Substitutions in a minibinder against a bacterial phosphatase

The target is a phosphatase from Alginatibacterium sediminis.

Target sequence: MSSVIVSQHPIYELTINSESSLFLGPCPGTKDVDLVTSLQDIIHRHCSAVISLITSEEMDKCSVQDLGPQSSTIGMQWFHLPIEDDTVPNAQTMQRFNEVLPRIKQLLAGSENVFIHCMGGSGRTGLIAALILKELGWSDDKAMDAIKHVRPNAFRQIEQQNFVKAYQPKT

Starting binder sequence: LTKEELLSYSLRYLKRAPPDMTPEEFKAKVKEHIARMKEYVEKHPHLKEQFSEQDFEDFYKEVMS

This is the structural model for those sequences.
């Protein structure tokens, strides 16, 4: 009666195609599941990368400063794209996003999955997920609708919606 | 993680080195990652019992082949 996959950390799947998914969720190590166990749950979903959207200050507050090193140790790429809570990415974060985006697309094209989180796994997480989906050819409406299906609280901030709509894919 | 999972995830991770990485940079990355694997193994008693130094030597050879 217990365990299917003993996925104790909340992880929500957004299917991209028959081969790959984005996984969305709250910050590993903050939902009554320690950091190591949370990351094991994530890699067991065939994720090969973790995108962390919380700030270094948030990592300090939640004692998850080891998120990057621990991800790498078990075999996931770690990308840190900090966004202040309830806001949009600044210029520095968008520069980092543009730098790592080719790698993200390469992983997804290779039938790998990517985990994206902020603190709660909805607002900032939905924003970055939408940008990635637009880079894969999705319209902004399709991307935001799909994200809201798995994270109903996504896109409650009008600035975040407007940011996604204004984003011009590099493809 | 199981022993097999740690080895297979690590192999996949290292085989995805960026295409512009020099052989020297890749060798350093591999050695650094093996050090991290050893630390992970030390912190998990079930893995500590299953790994020997030979396992890490064999892994290194497989990555570099």
């Amino acid at each position: 009666m217990s365990s299917v996959i003993v996925s104790q950390h909340p992880i929500y799947e957004l299917t991209i195609n028959s081969e790959s998914s984005l996984f969305l969720g709250p910050c590993p190590g903050t939902k009554d599941v320690d950091l190591v166990t949370s990351l094991q749950d994530i890699i067991h979903r065939h994720c090969s990368a973790v995108i962390s959207l919380i700030t270094s200050e948030e990592m300090d507050k939640c004692s998850v400063q080891d998120l990057g090193p621990q991800s790498s140790t078990i075999g996931m790429q770690w990308f840190h794209l900090p966004i202040e809570d309830d806001t949009v990415p600044n210029a520095q974060t968008m520069q980092r996003f543009n730098e790592v985006l080719p790698r993200i697309k390469q992983l997804l094209a290779g039938s790998e999955n990517v985990f994206i989180h902020c603190m709660g796994g909805s607002g900032r997480t939905g924003l970055i997920a939408a940008l990635i989906l637009k880079e894969l050819g999705w319209s902004d409406d399709k991307a935001m609708d799909a994200i809201k299906h798995v994270r109903p609280n996504a896109f409650r901030q009008i600035e975040q919606q407007n940011f996604v709509k204004a984003y011009q894919p590099k493809t | 993680l199981t022993k097999e999972e740690l080895l297979s995830y690590s192999l996949r991770y290292l085989k995805r080195a960026p295409p512009d990485m020099t052989p020297e940079e890749f060798k350093a990355k591999v050695k650094e990652h093996i050090a991290r694997m050893k630390e992970y193994v030390e912190k998990h008693p079930h893995l500590k019992e299953q790994f020997s130094e030979q396992d890490f030597e064999d892994f290194y050879k497989e990555v570099m082949s």

Every structure and every statement about binding here comes from prediction, not measurement.

Step 1 evaluates Y9N+R12M+R16K, which hurts predicted binding. All three sites lie in the binder's first helix. N9 still meets target I43 and adds a hydrogen bond to the backbone of I74. However, uncharged M12 gives up the salt bridge to target E112, and K16 keeps its own bridge to E112 but leaves L107. Binder E5 also loses its hydrogen bond to target H44. These losses may outweigh the gain, and the starting design remains the parent sequence.

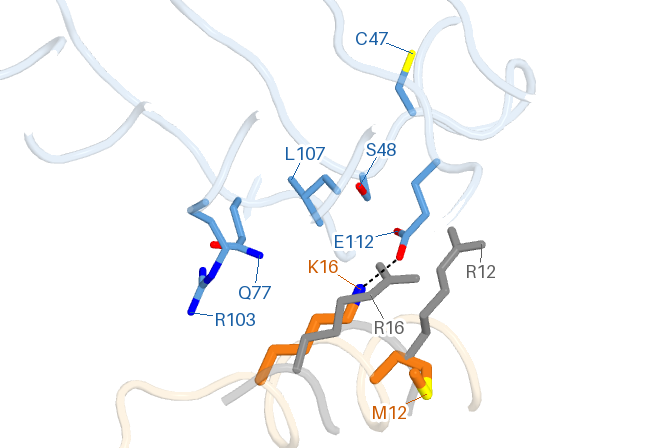
R16K and R12M near target R103, L107 and E112, with old side chains gray, new ones orange and target residues blue. Only one of the repeated predictions is pictured each time, with dashes for its possible hydrogen bonds; some don't hold up in repeat predictions, and the text doesn't count them.

In step 2, the R16D variant is, by the model's reckoning, a stronger binder than the parent sequence. The contacts do not readily explain this. Aspartate keeps the backbone hydrogen bond to target R103, but it leaves L107 and puts a like charge beside E112, while binder R12 loses its bridge to E112. The visible gain is a backbone hydrogen bond between binder Y13 and target Q77. R16D is carried forward.

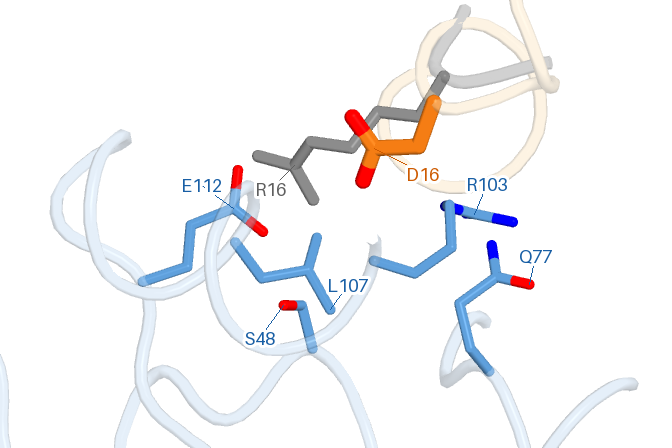
R16D beside target R103, L107 and E112.

If the binder undergoes Y40F in step 3, its complex with the target is predicted to form more readily. Removing the hydroxyl from this second-helix residue costs a hydrogen bond to target Q40, but the ring stays against T73 and I74 and now reaches V36. This largely nonpolar patch probably suits a plain aromatic ring. Binder L1 also gains a backbone hydrogen bond to target Q40, and D16 forms a salt bridge with target R103. Y40F joins the parent sequence.

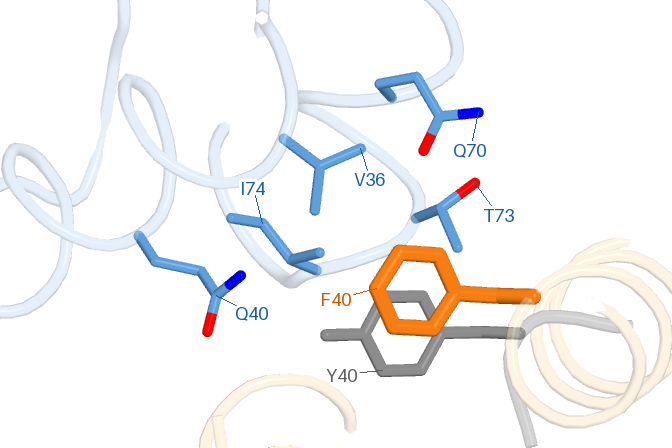
Y40F among target V36, Q40, T73 and I74.

Step 4 evaluates L6M+Y9N+R36W, which badly hurts predicted binding. In the parent sequence, Y9 rests on target I43, L6 grazes T73 and I74, and R36 grazes P69 and T73. The variant cannot be placed reliably, so its contacts are unknown. Losing the tyrosine ring or adding a bulky tryptophan could each disturb the fit, and the set is discarded.

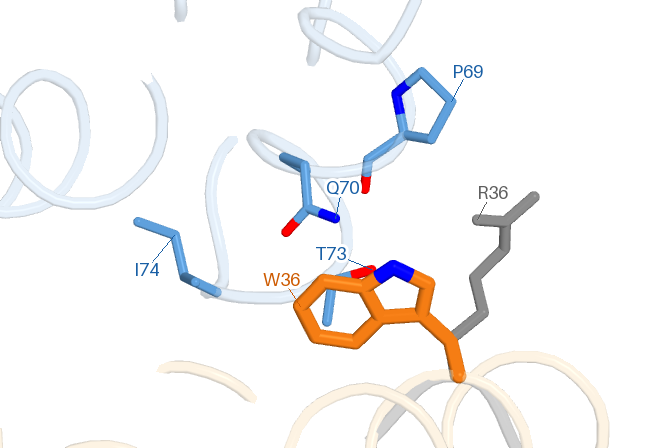
R36W overlaid on the parent's pose, near target P69, T73 and I74.

In step 5, the model makes the D16R variant a weaker binder than the parent sequence. Arginine keeps the backbone hydrogen bond to target R103 but cannot form aspartate's salt bridge with it, and here it does not recover the bridge to E112. Binder R12 also lets go of target C47 and S48, and L1 leaves I74. Losing a charge pair with no replacement is a plausible cause, and D16 stays.

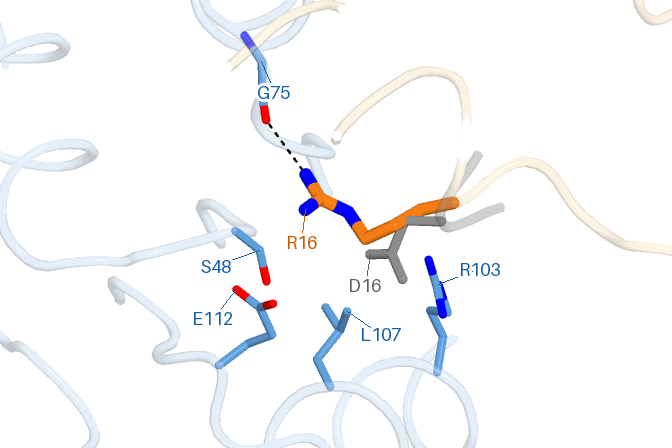
D16R near target R103, L107 and E112.

With Y13F+M37W in step 6, the complex is expected to form far less readily. The parent's Y13 lies across target S72, G75, M76 and Q77, whereas M37, in the second helix, only brushes T73. No dependable pose emerges for the variant. The missing hydroxyl or the added bulk could be responsible, and neither substitution is kept.

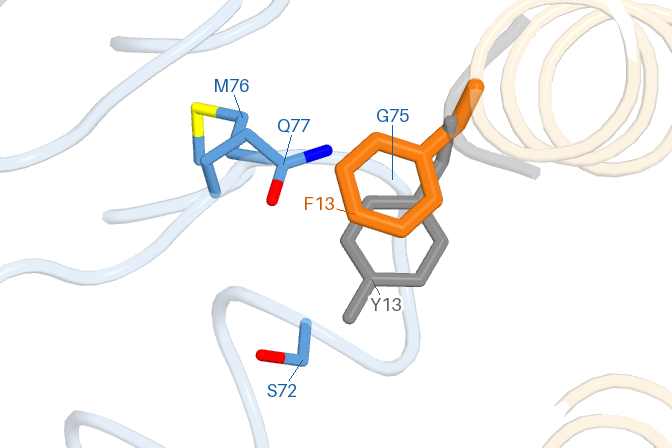
Y13F overlaid on the parent's pose, beside target S72, G75, M76 and Q77.

Step 7 evaluates S10T+D16R+H44E, which helps predicted binding. In the first helix, S10 only skims target T73, but T10, with its extra methyl group, settles against I74. Binder L6 joins it there, and H33 gains a hydrogen bond to the backbone of target T73. This time R16 reaches target L107 and bridges to E112 in place of aspartate's bonds to R103, although R12 loses its hold on C47, S48 and G75. Binder position 44, in a loop, remains marginal, near target V36 and now Q40.

Since D16R alone lowers predicted binding, the gain presumably depends on one or both of its companions. All three enter the parent sequence.

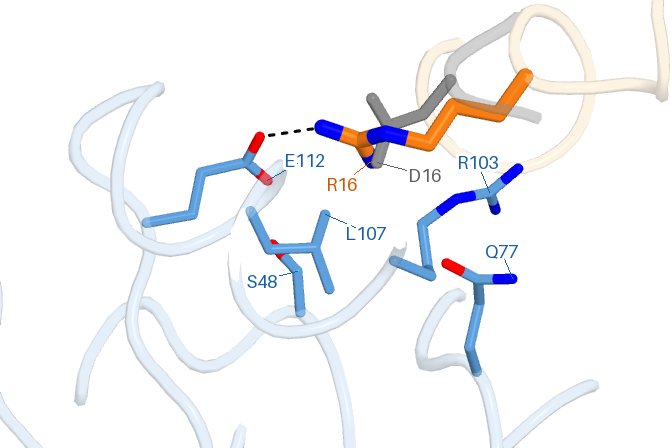
D16R with target R103, L107 and E112.

In step 8, the L1D+L6A+E44L variant is computed to be a far weaker binder than the parent sequence, and it has no trustworthy pose. The parent's N-terminal L1 and nearby L6 both cover target I74, and L1 also meets Q40, while loop residue E44 hardly engages the target. A charged aspartate and a short alanine would probably leave I74 poorly covered. The set is dropped.

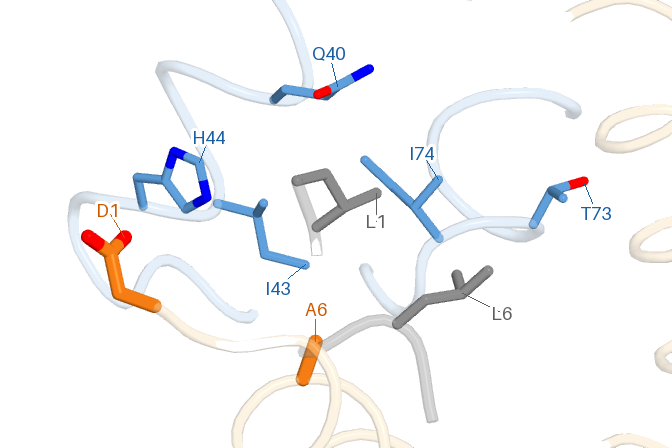
L1D and L6A overlaid on the parent's pose, near target Q40, I43 and I74.

If the binder undergoes F40K in step 9, the complex is predicted to form much less readily. The model no longer finds a convincing placement. Lysine replaces the ring that covers target V36, T73 and I74 with a flexible, charged chain, which is likely a poor match for their nonpolar surfaces. F40 stays.

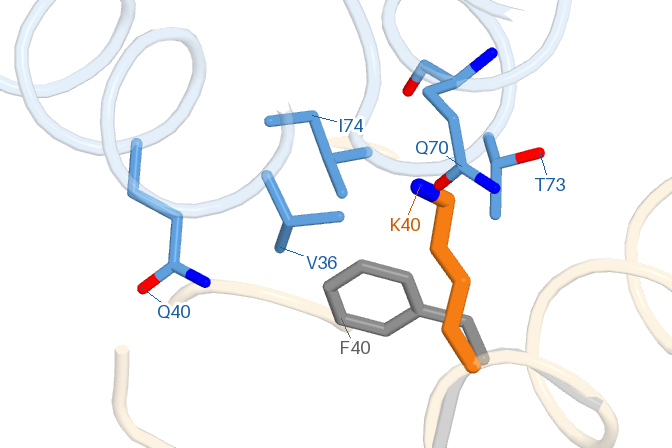
F40K overlaid on the parent's pose, facing target V36, T73 and I74.

Step 10 evaluates E5V+E44G, which hurts predicted binding. Valine in the first helix cannot make E5's hydrogen bond to target H44, and glycine loses the loop's faint contact with V36 and Q40. Binder L1 trades its backbone bond to target Q40 for one to H44 and leaves I74, while Y9 picks up target H46 and S48. The shifted N-terminal region seems to fit less well, so the parent sequence stands.

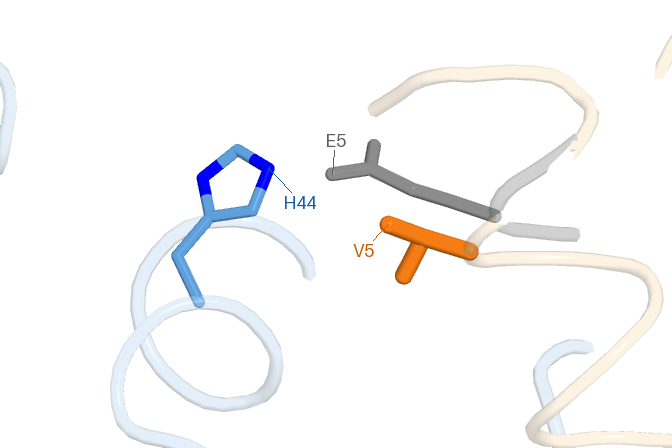
E5V beside target H44.

In step 11, the model rates the L1M+Y9R+R12K variant a much weaker binder than the parent sequence. Yet M1 keeps the backbone bond to target Q40 and the contact with I74, R9 stays on I43 and adds hydrogen bonds to the backbones of I43 and C47, and K12 still bridges to E112. Binder E5 does lose its bond to target H44, but the contacts hardly explain so large a drop. More hydrogen bonds need not mean a better design, and these substitutions are left behind.

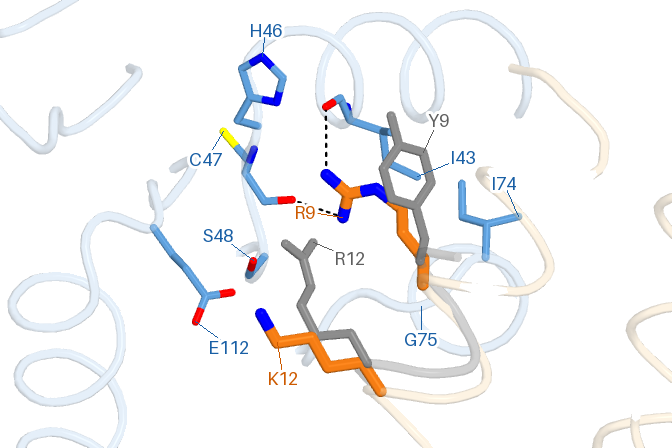
Y9R and R12K near target I43, C47 and E112.

With P18K+F51M in step 12, the complex is expected to form more readily. Neither position 18, in the first helix, nor position 51, in a loop, holds a lasting contact with the target before or after. Binder R16 does gain contact with target R103. The benefit may be indirect, perhaps because replacing proline eases the helix. Both substitutions are kept.

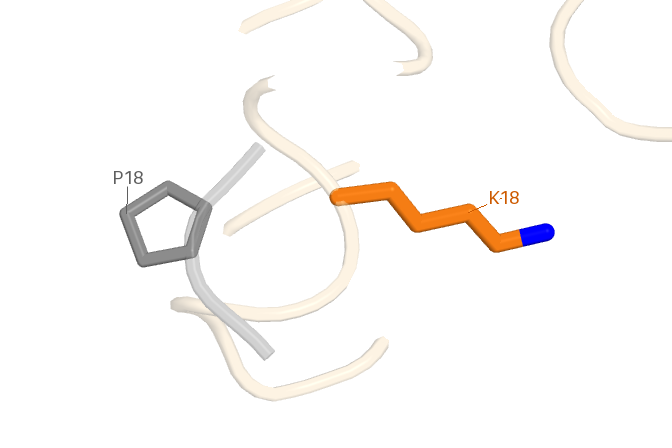
P18K, with the old binder overlaid on the new pose and no target residue near enough to draw.

Step 13 evaluates T10D+F40V, which severely hurts predicted binding and leaves the pose uncertain. Both original residues touch target I74, and F40 also covers V36 and T73. Aspartate would bring charge to this patch, and valine is probably too short to replace the ring. Their effects cannot be separated, and both are rejected.

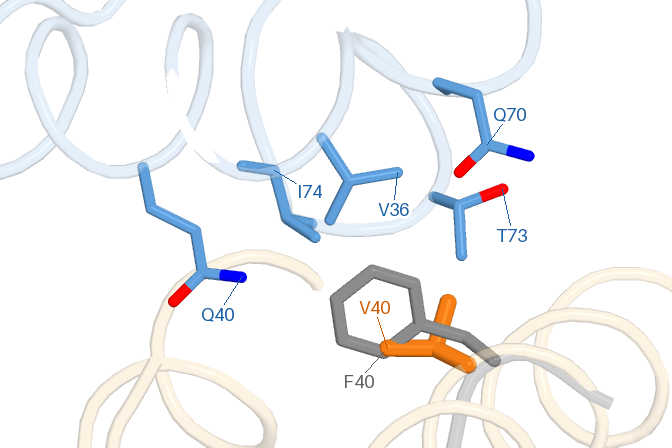
F40V overlaid on the parent's pose, near target V36, T73 and I74.

In step 14, the D20E variant is, by the model's estimate, about as good a binder as the parent sequence. D20, in the first helix, has no persistent partner on the target, while the longer glutamate forms a salt bridge with R103. Such a pair may gain little over contact with water. The parent sequence keeps D20.

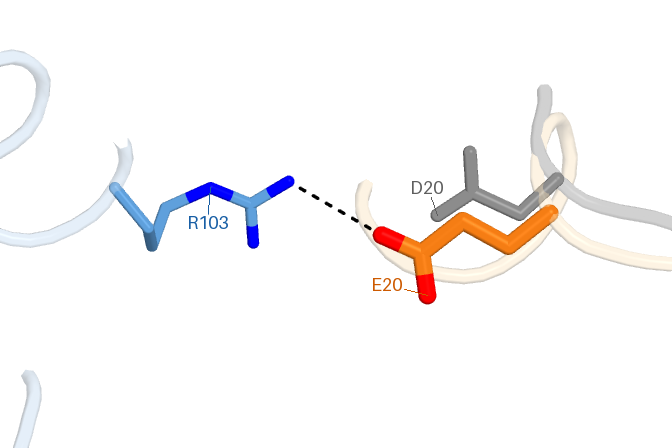
D20E beside target R103.

If the binder undergoes Y13K in step 15, the complex is predicted to form far less readily. Lysine still lies along target S72, G75 and M76 but misses Q77, and binder H33 loses its hydrogen bond to the backbone of target T73. A broad ring probably fills this site better than a narrow, charged chain. Y13 is retained.

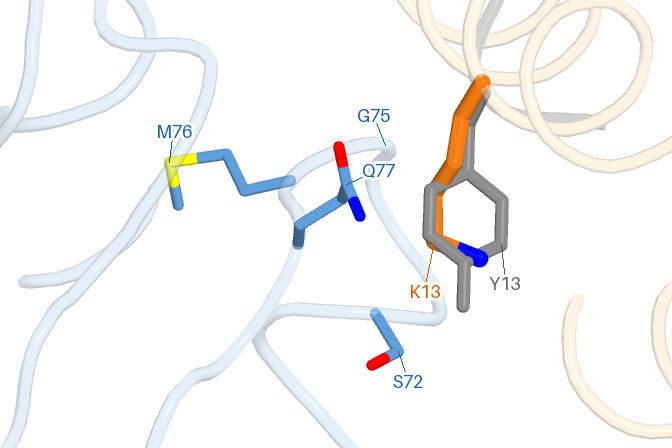
Y13K against target S72, G75, M76 and Q77.

Step 16 evaluates K29F+R36K, which helps predicted binding. Both sites are in the second helix. Position 29 has no stable target contact with either side chain, and position 36 goes from lightly touching target S72 and T73 to lightly touching only T73. The contacts leave the gain unexplained. Both substitutions are carried forward.

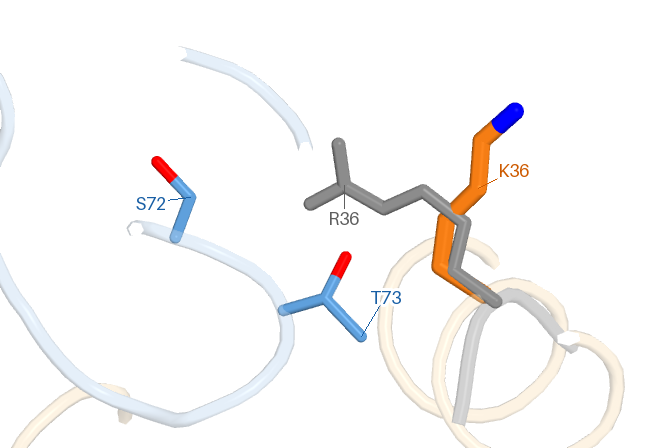
R36K near target S72 and T73.

This variant is the best design overall, with a confidently modelled interface and far better predicted binding than the start. It differs from the start by S10T+P18K+K29F+R36K+Y40F+H44E+F51M.

Final binder sequence: LTKEELLSYTLRYLKRAKPDMTPEEFKAFVKEHIAKMKEFVEKEPHLKEQMSEQDFEDFYKEVMS

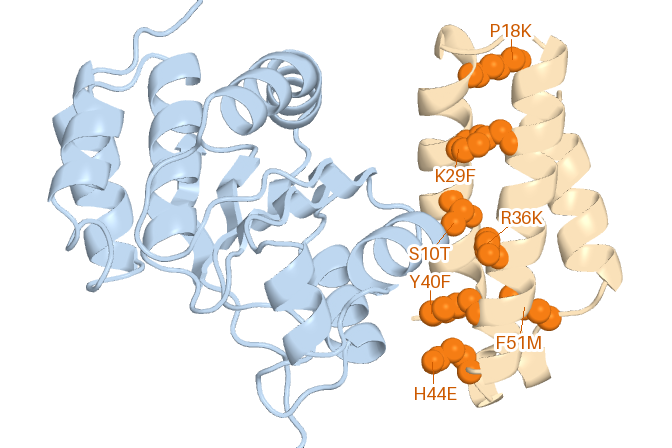
The final complex, with the target pale blue, the binder pale orange and side chains that differ from the start as orange spheres.

The predictions favor a binder that surrounds target I74 with uncharged side chains, here L1, L6, T10 and F40. The clearest preferences are for aromatic rings. At binder position 40, facing target V36, T73 and I74, phenylalanine does better than tyrosine and far better than lysine. At position 13, along target S72, G75, M76 and Q77, tyrosine does far better than lysine. Y9 on target I43 also seems worth keeping, although it is only ever replaced alongside other residues.

Polar contacts complete the modelled interface: binder E5 bonds to target H44, H33 bonds to the backbone of S72 and T73, and R12 and R16 pair with E112. Position 16 depends on context, since aspartate is also favored in some backgrounds. The predictions argue against adding charge or shrinking side chains around target I74, against replacing the rings at binder positions 13 and 40 with lysine, and against assuming that an extra salt bridge will help.